# Fitting an antibody Fv to a DUF6455 family protein

The starting design is an antibody Fv, made of heavy (HC) and light (LC) variable domains. Its target is a DUF6455 family protein from Paracoccaceae, possibly one domain of it.

Target: MIGLTRLDRHATLVGRMAETTGIDMADALVTGRLSGPSLRGAVLRCCGCDKAEACQGWLDAQERGRQERQAGAAPATAPDYCRNRDLMARLRP

Starting design: VH: QVQLQHSGGGLEQPGGSLRISCAASGFLSILHEMSWVRQAPGKGLQWVSTINALGVGTHYADSVRGRFTVSRDTSKNMVYLQMNSLRVEDTALYYCVKSNENSDFWGQGTLVTVSS VL: DIQMTQSPATLSVSPGETVTLSCRASQSVSSQLAWYRHKAGQAPMILVSGASSRASGAPARFSGSGYGTEFTLTITSLQSEDFAVYYCLQGENYPWTFGQGTKVEVK

Predicted complex (target, then binder):
Amino acid sequence: MIGLTRLDRHATLVGRMAETTGIDMADALVTGRLSGPSLRGAVLRCCGCDKAEACQGWLDAQERGRQERQAGAAPATAPDYCRNRDLMARLRP
Amino acid sequence: QVQLQHSGGGLEQPGGSLRISCAASGFLSILHEMSWVRQAPGKGLQWVSTINALGVGTHYADSVRGRFTVSRDTSKNMVYLQMNSLRVEDTALYYCVKSNENSDFWGQGTLVTVSS
Amino acid sequence: DIQMTQSPATLSVSPGETVTLSCRASQSVSSQLAWYRHKAGQAPMILVSGASSRASGAPARFSGSGYGTEFTLTITSLQSEDFAVYYCLQGENYPWTFGQGTKVEVK
């Protein structure tokens, strides 16, 4: 929506990336697999990324594809440029 | 699936207090700008309050500043609006809104009525 | 505070028509302008964000334009669900402010 700061935009991208790669970040926080500082760090790493438009486009395509697929296909893997790629891999169940 | 479920609405007297709530599911609310928007009977939409991602900032319409407080409970994935010193003009349907860059998602709203 | 003024206040039109709604800001809001459709009994629906970007899930018949202080929403081939109230919202400066709304009604 309107009024998004750079921080808000990149926090949203982190959340969408987690969803797309099969991570339940709410559960990770509640169970202690992800700390508050680590979540803030992930957002700040994303804020340093210069690929936000490519990331959005990729996420949009993944979300469209997921709506068209109904079966339990494996979650996508984060793009190589994603600065949170390692975090997403570590948080996979 | 994104869902925003409202609770906590009801009837209060002028000068009273009420907390309304928005339970988020399908996304982690602390990663999103979350807003409260209200509509009084027969009136248009009015922005009330916003809490930024990670709680870095809170913002209020002039008519509610100092009386209302927006907050979050991350462990419960909840967004709250604490409404103190209620006035008759605060009577409205209150919506919780999740923001994305090029879209948003609105809950169904919860009714707050302030009357003697 | 930035005042948002919508015109016309009410618009009476037939299904299938093309309409243009206007929104004027009291000072520049750059491109930080959204349009909403609000049908009675439903939550508002975002149609356009960033002045001209059609929102995800909004029908293709909606398009927005403008920058600064003057903005328009165009609805081509009006459908039955488009008879509703339309709001613009600026988010350039707090407090965010809605326009007073334009009612689009069947006639």
């Amino acid at each position: 929506m309107i009024g998004l700061t750079r921080l808000d935009r990149h926090a949203t991208l982190v959340g969408r990336m987690a969803e797309t790669t099969g991570i339940d970040m709410a559960d990770a926080l509640v169970t202690g697999r992800l700390s508050g500082p680590s979540l803030r760090g992930a957002v700040l790493r994303c804020c340093g990324c210069d690929k936000a438009e490519a990331c959005q486009g990729w996420l949009d395509a993944q979300e469209r594809g997921r709506q068209e697929r109904q079966a339990g296909a494996a979650p996508a893997t984060a793009p190589d440029y994603c600065r949170n790629r390692d975090l997403m891999a570590r948080l996979r169940p | 699936q994104v869902q925003l479920q409202h609770s906590g609405g009801g009837l209060e007297q002028p000068g009273g207090s009420l907390r309304i709530s928005c339970a988020a599911s399908g996304f982690l609310s602390i990663l999103h700008e979350m807003s409260w928007v209200r509509q009084a009977p027969g009136k248009g939409l009015q922005w009330v309050s916003t809490i930024n991602a990670l709680g870095v900032g809170t913002h209020y319409a002039d008519s509610v500043r100092g009386r209302f407080t927006v907050s979050r409970d991350t462990s419960k994935n909840m967004v709250y609006l604490q409404m103190n010193s209620l006035r008759v003009e605060d009577t409205a349907l209150y919506y919780c809104v999740k923001s994305n860059e090029n879209s948003d998602f609105w809950g169904q709203g919860t009714l707050v009525t302030v009357s003697s | 505070d930035i005042q948002m003024t919508q015109s016309p206040a009410t618009l009476s039109v037939s299904p299938g028509e093309t309409v243009t709604l206007s929104c004027r800001a009291s000072q520049s809001v750059s491109s930080q302008l959204a349009w909403y459709r609000h049908k009675a009994g439903q939550a508002p629906m975002i149609l356009v964000s960033g002045a001209s970007s059609r929102a995800s899930g909004a029908p293709a018949r909606f398009s927005g334009s403008g920058y600064g202080t003057e903005f328009t929403l165009t609805i081509t081939s009006l459908q039955s669900e488009d008879f509703a109230v339309y709001y613009c919202l600026q988010g350039e400066n707090y407090p965010w402010t809605f326009g007073q709304g334009t009612k689009v009604e069947v006639k």

All structures and binding outcomes here are predicted by a model, not measured. Numbering runs sequentially along each chain, without an antibody numbering scheme. Binder residues carry HC or LC, and the rest belong to the target.

The Fv sits over the target's N-terminal stretch. CDR-H3 and the light chain surround Met1, Ile2 and Gly3, while HC Glu101 forms a salt bridge with Arg9. CDR-H2 meets Leu7, Asp8, Arg40 and Val43, and CDR-H1 reaches from Leu4 and Thr12 to Ala26, Leu29 and Leu39. Each variant makes one replacement in the running best and is compared with it.

## 1. LC p.Ala34Gln

LC Ala34, in CDR-L1, packs against Ile2. What does a longer, polar glutamine do here?

Result: The variant is less likely to bind, by the model. It cannot be placed confidently on the target, so its contacts are unknown. Glutamine may be too large or too polar beside a hydrophobic isoleucine.

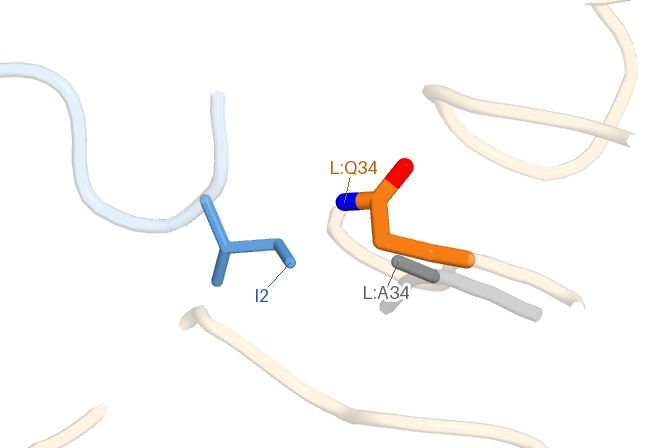
LC p.Ala34Gln beside Ile2, with the old side chain in gray, the new one in orange and the target in blue. Each close-up shows one of several predicted models, with close polar atoms joined by dashes; the text follows the consensus of the predictions, so the two can differ.

## 2. HC p.Ala53His

HC Ala53, in CDR-H2, rests on Asp8 and hydrogen-bonds to it through its backbone. How does histidine compare?

Result: By the model, binding becomes less likely. No reliable pose emerges. One possibility is that the ring keeps the backbone from approaching Asp8.

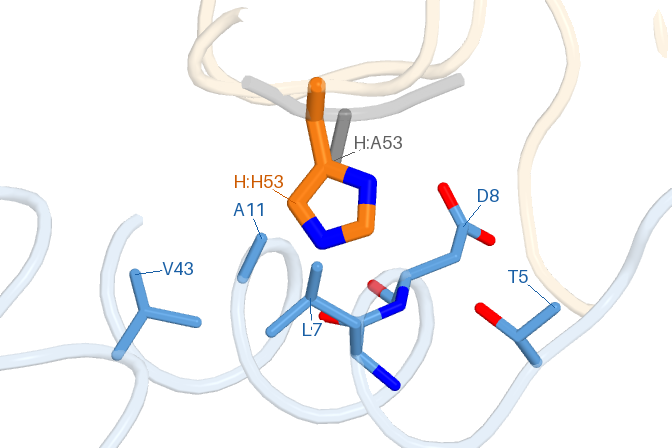
HC p.Ala53His with Thr5, Leu7, Asp8, Ala11 and Val43.

## 3. LC p.Gly91His

LC Gly91, in CDR-L3, only grazes Ile2 and Gly3. What happens when it gains a histidine side chain?

Result: The model makes this variant less likely to bind and leaves its position uncertain. The target's N-terminus may need the room that glycine leaves.

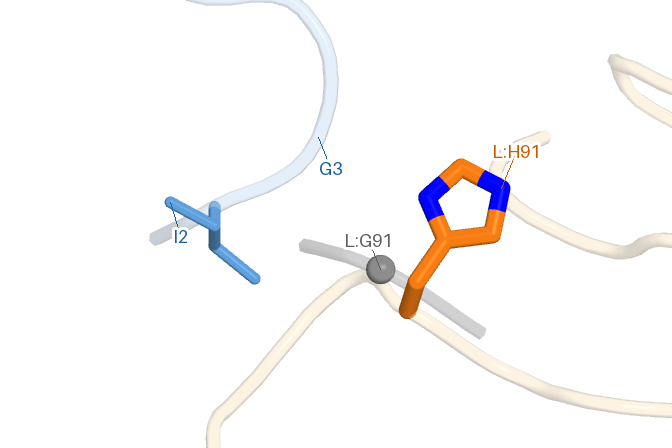
LC p.Gly91His next to Ile2 and Gly3.

## 4. HC p.Asp104Trp

HC Asp104, in CDR-H3, lies against Met1. How does a large aromatic residue fare in place of the acid?

Result: Binding is predicted to be less likely, with no dependable pose. Tryptophan can pack well with methionine, but its bulk may disturb the base of this loop.

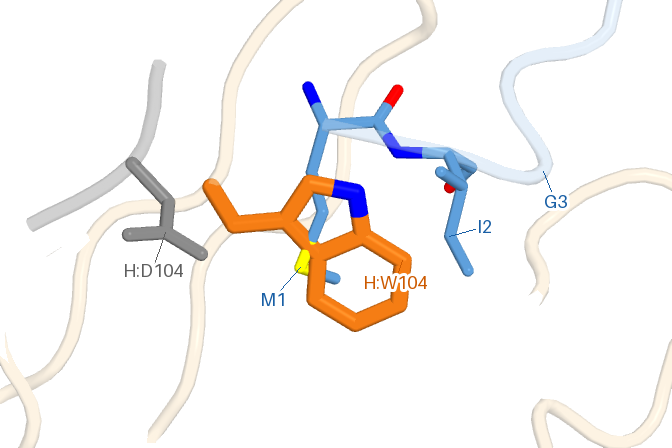
HC p.Asp104Trp, laid onto the earlier design's pose, with Met1, Ile2 and Gly3.

## 5. HC p.Asn100Tyr

HC Asn100, in CDR-H3, makes a backbone-to-backbone hydrogen bond with Met1. Does tyrosine change the picture?

Result: This variant is less likely to bind, according to the model, which settles on no clear arrangement. The bond needs no particular side chain, so an indirect effect on loop shape is plausible.

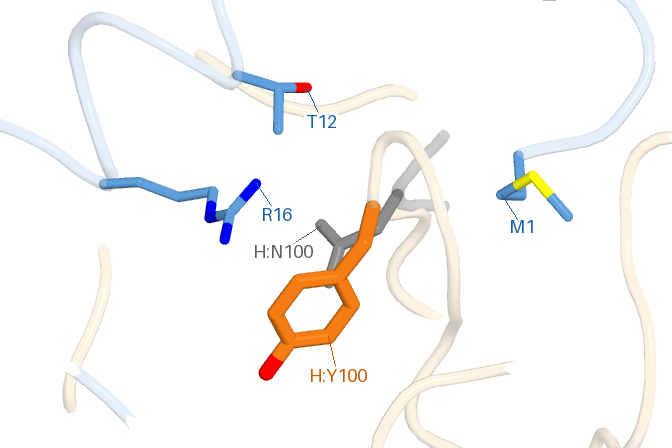
HC p.Asn100Tyr with Met1, Thr12 and Arg16.

## 6. HC p.Leu28Ile

HC Leu28, in CDR-H1, packs against Ala26 and Leu29. Does it matter where the side chain branches?

Result: By the model, the isoleucine variant is less likely to bind. Its placement is unreliable. Since both residues are hydrophobic and equal in size, shape is the probable difference.

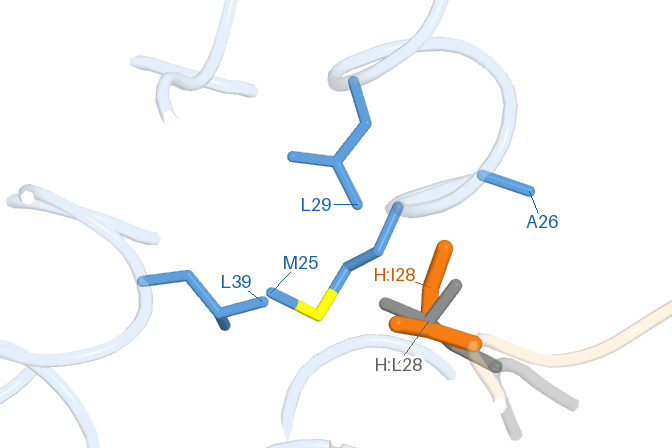
HC p.Leu28Ile beside Met25, Ala26, Leu29 and Leu39.

## 7. HC p.Ser99Phe

HC Ser99, in CDR-H3, touches Met1. What does phenylalanine make of that contact?

Result: The predicted likelihood of binding falls, and no trustworthy pose is found. The ring may take up space that Met1 needs.

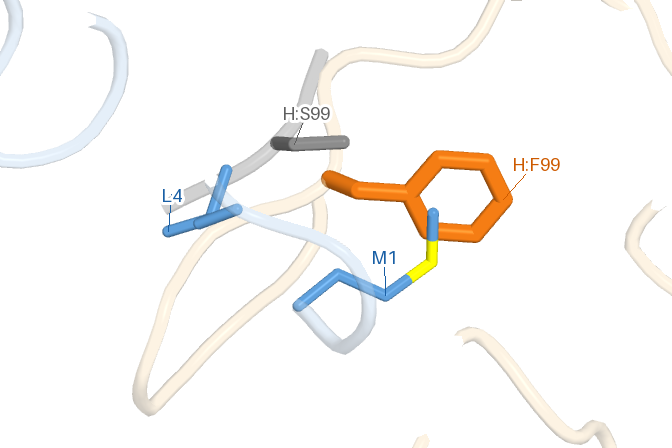
HC p.Ser99Phe, laid onto the earlier design's pose, near Met1 and Leu4.

## 8. HC p.Gly26Leu

HC Gly26, in CDR-H1, has no lasting contact with the target. What does leucine do at such a position?

Result: The variant is less likely to bind, by the model, and its pose is uncertain. Contacts do not explain this, though the loop may need a backbone shape that glycine allows. The starting design remains the running best.

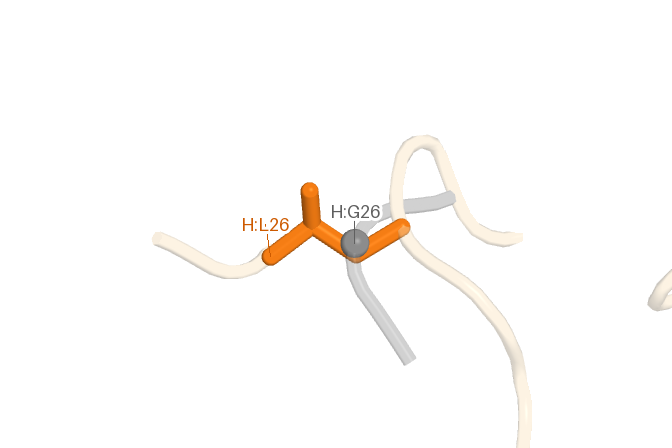
HC p.Gly26Leu, laid onto the earlier design's pose, with no target residue close enough to draw.

## 9. HC p.Asn52Arg

HC Asn52, in CDR-H2, packs against Asp8 and hydrogen-bonds to it. How does a long, positively charged arginine compare?

Result: The model finds this variant more likely to bind, and it becomes the running best. HC Arg52 forms a salt bridge with Asp8 and a hydrogen bond with Thr5, although LC Trp96 loses its packing on Gly3. Giving the target's acid an opposite charge probably explains the gain.

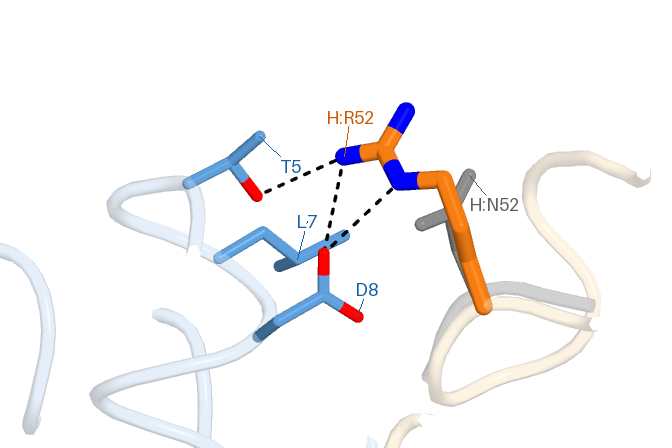
HC p.Asn52Arg with Thr5, Leu7 and Asp8.

## 10. HC p.Asn100Asp

In the running best, HC Asn100 only brushes Leu4 and Thr12. What follows from adding a negative charge at nearly the same size?

Result: Binding is less likely, by the model. HC Asp100 lightly touches Met1, Leu4 and Thr12, and LC Trp96 regains Gly3. These contacts do not account for the decline. With tyrosine also unfavorable, asparagine may simply suit the loop.

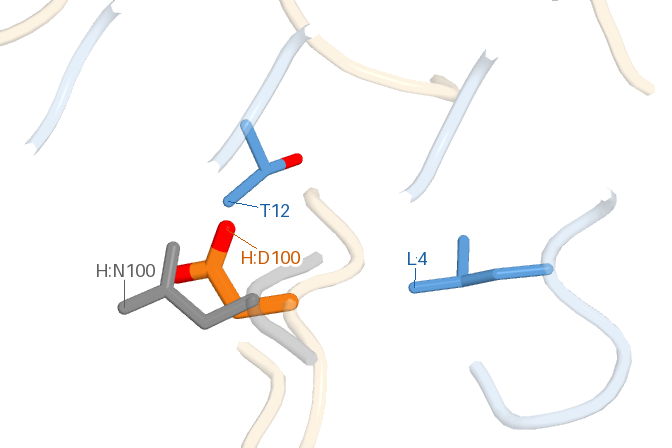
HC p.Asn100Asp near Leu4 and Thr12.

## 11. LC p.Leu33Ile

LC Leu33, in CDR-L1, makes only glancing contact with Ile2. What difference does isoleucine make?

Result: The variant is about as likely to bind, by the model, and is not carried forward. LC Ile33 has the same faint contact, while HC Leu31 picks up Val14. This peripheral position seems to accept either shape.

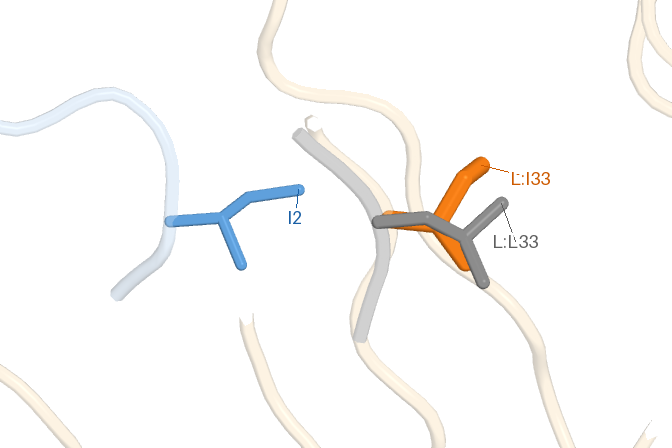
LC p.Leu33Ile beside Ile2.

## 12. HC p.Glu101Met

In the running best, HC Glu101 of CDR-H3 packs against Gln56 but no longer pairs with Arg9. How does uncharged methionine fare?

Result: By the model, the variant is more likely to bind, so the replacement is kept. HC Met101 packs against Leu4, Arg9, Thr12, Leu13 and Gln56, and its backbone hydrogen-bonds with that of Met1. In CDR-H1, HC Phe27 gains Glu19, HC Leu28 gains Leu39 and HC Leu31 gains Val14. A flexible, nonpolar side chain probably fills this partly hydrophobic site better than an unpaired acid.

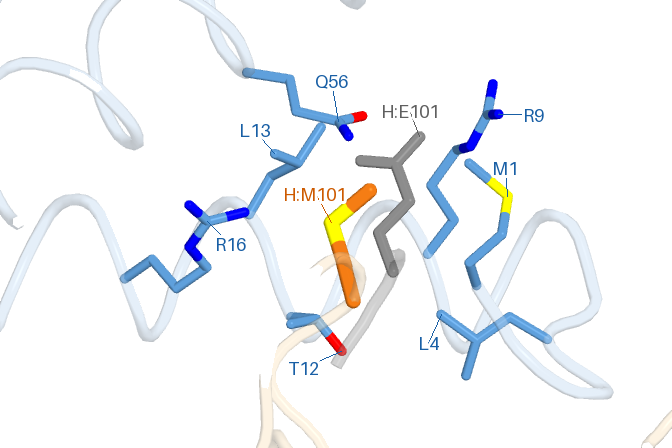
HC p.Glu101Met among Met1, Leu4, Arg9, Thr12, Leu13, Arg16 and Gln56.

## 13. LC p.Gly91Leu

LC Gly91 now shares a backbone hydrogen bond with Gly3. What is the effect of leucine here?

Result: The model rates the variant less likely to bind. LC Leu91 loses that bond and merely skims Met1. HC Arg52 trades Thr5 for the Gly3 backbone, HC Leu54 trades Val43 for Ala11, HC Glu33 loses Leu4, and HC Leu31 gains a backbone hydrogen bond to Thr12. As with histidine, added bulk may displace the N-terminus.

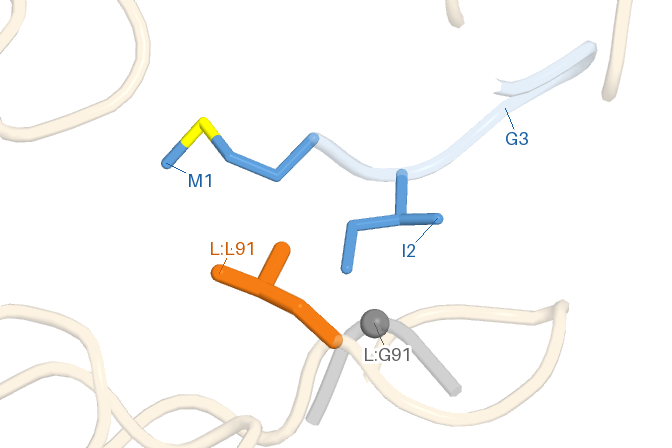
LC p.Gly91Leu with Met1, Ile2 and Gly3.

## 14. HC p.Phe27Leu

HC Phe27, in CDR-H1, packs against Glu19. How does leucine compare with the aromatic ring?

Result: This variant is far less likely to bind, by the model. HC Leu27 scarcely reaches Glu19, HC Leu28 loses Leu29 and Leu39, and HC Leu31 loses Val14. HC Leu54 gains a backbone hydrogen bond to Arg40 and HC Ser99 packs on Met1, evidently without compensating. The ring probably holds CDR-H1 in position for its neighbors to pack.

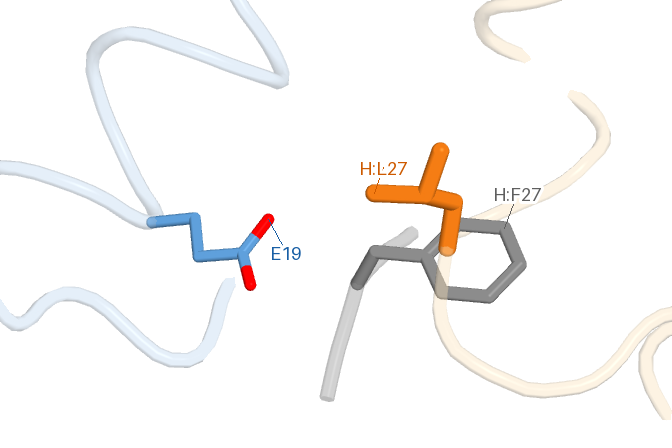
HC p.Phe27Leu beside Glu19.

## 15. HC p.Glu33Met

HC Glu33, in CDR-H1, packs against Leu4 and lies near the similarly charged Asp8. What changes with methionine?

Result: Binding becomes more likely, by the model, and this is the new running best. HC Met33 packs against Gly3, Leu4 and Asp8, while HC Met101 gives up Leu4. The replacement probably relieves charge repulsion and offers the leucine a better nonpolar partner.

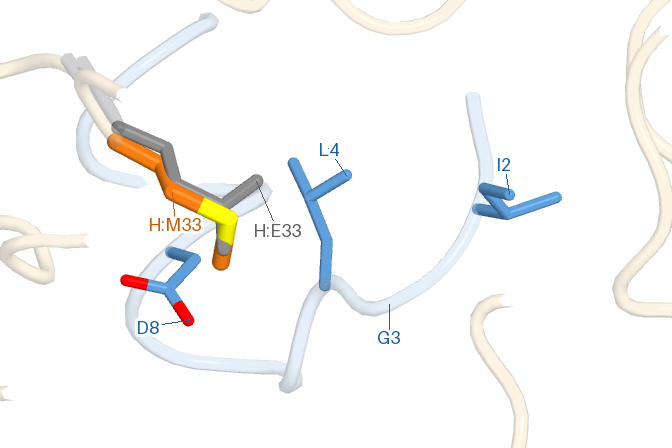
HC p.Glu33Met with Ile2, Gly3, Leu4 and Asp8.

## 16. HC p.His32Tyr

HC His32, in CDR-H1, rests against Thr12. What does a tyrosine ring do instead?

Result: The variant is predicted to be more likely to bind and is carried forward. HC Tyr32 keeps Thr12, extends over Gly15 and Arg16, and hydrogen-bonds to Glu19 and the Arg16 backbone. Its longer reach and hydroxyl seem well matched to this face of the helix.

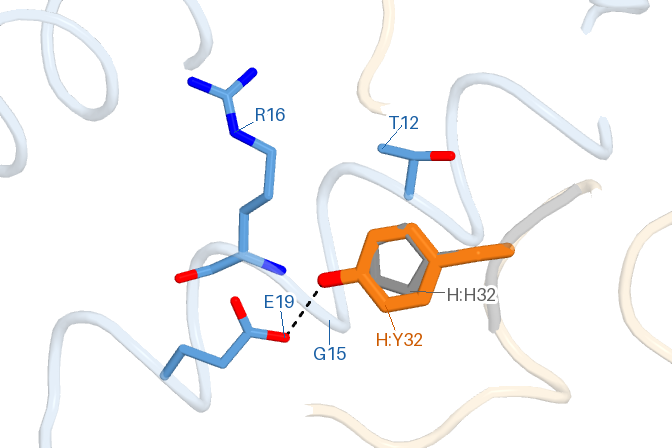
HC p.His32Tyr along Thr12, Gly15, Arg16 and Glu19.

## 17. HC p.Ala53Lys

HC Ala53 still packs against Asp8 and bonds to it through its backbone. How does a positively charged lysine fare here?

Result: By the model, the variant is far less likely to bind, and no convincing pose is found. Histidine was also unfavorable, which suggests that a close fit matters more here than a possible charge pair.

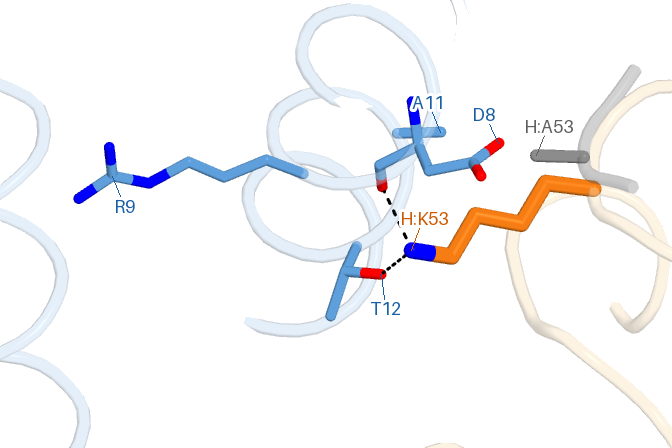
HC p.Ala53Lys with Asp8, Arg9, Ala11 and Thr12.

## The best design

The best design is variant 16, which combines HC p.His32Tyr, p.Glu33Met, p.Asn52Arg and p.Glu101Met with the original light chain. By the model, it is far more likely to bind than the starting design, and its interface is predicted with confidence.

Final design: VH: QVQLQHSGGGLEQPGGSLRISCAASGFLSILYMMSWVRQAPGKGLQWVSTIRALGVGTHYADSVRGRFTVSRDTSKNMVYLQMNSLRVEDTALYYCVKSNMNSDFWGQGTLVTVSS VL: DIQMTQSPATLSVSPGETVTLSCRASQSVSSQLAWYRHKAGQAPMILVSGASSRASGAPARFSGSGYGTEFTLTITSLQSEDFAVYYCLQGENYPWTFGQGTKVEVK

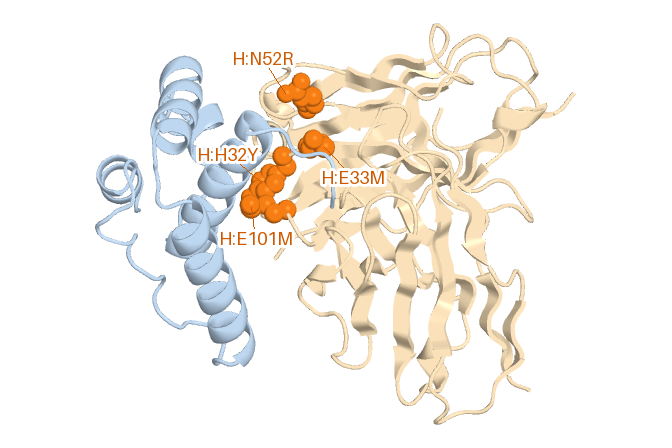
The final complex, with the target in pale blue, the binder in pale orange and the side chains that differ from the start as orange spheres.

## What this target wants

The predictions favor a binder that grips the N-terminal loop and the helix after it. Around Asp8, they favor arginine at HC 52, a small alanine at HC 53 and uncharged methionine at HC 33. Along the helix, they favor methionine at HC 101 against Arg9, Thr12 and Leu13, and tyrosine at HC 32 reaching Arg16 and Glu19.

Hydrophobic packing completes the modelled interface. HC Leu28 covers Met25, Ala26, Leu29 and Leu39, and HC Leu31 meets Ala11 and Leu39, both apparently supported by the ring of HC Phe27. HC Leu54 and HC Val56 touch Val43 and Leu7. LC Ala34 and LC Leu89 hold Ile2, while LC Gln32 and LC Trp96 meet Gly3.

The predictions disfavor an acid beside Asp8, a larger residue at HC 53, and extra bulk around the target's N-terminus at LC 34, LC 91, HC 99 or HC 104. They also favor leaving HC Gly26, HC Phe27, HC Leu28 and HC Asn100 alone, since the replacements tried there, even conservative ones, make binding less likely by the model.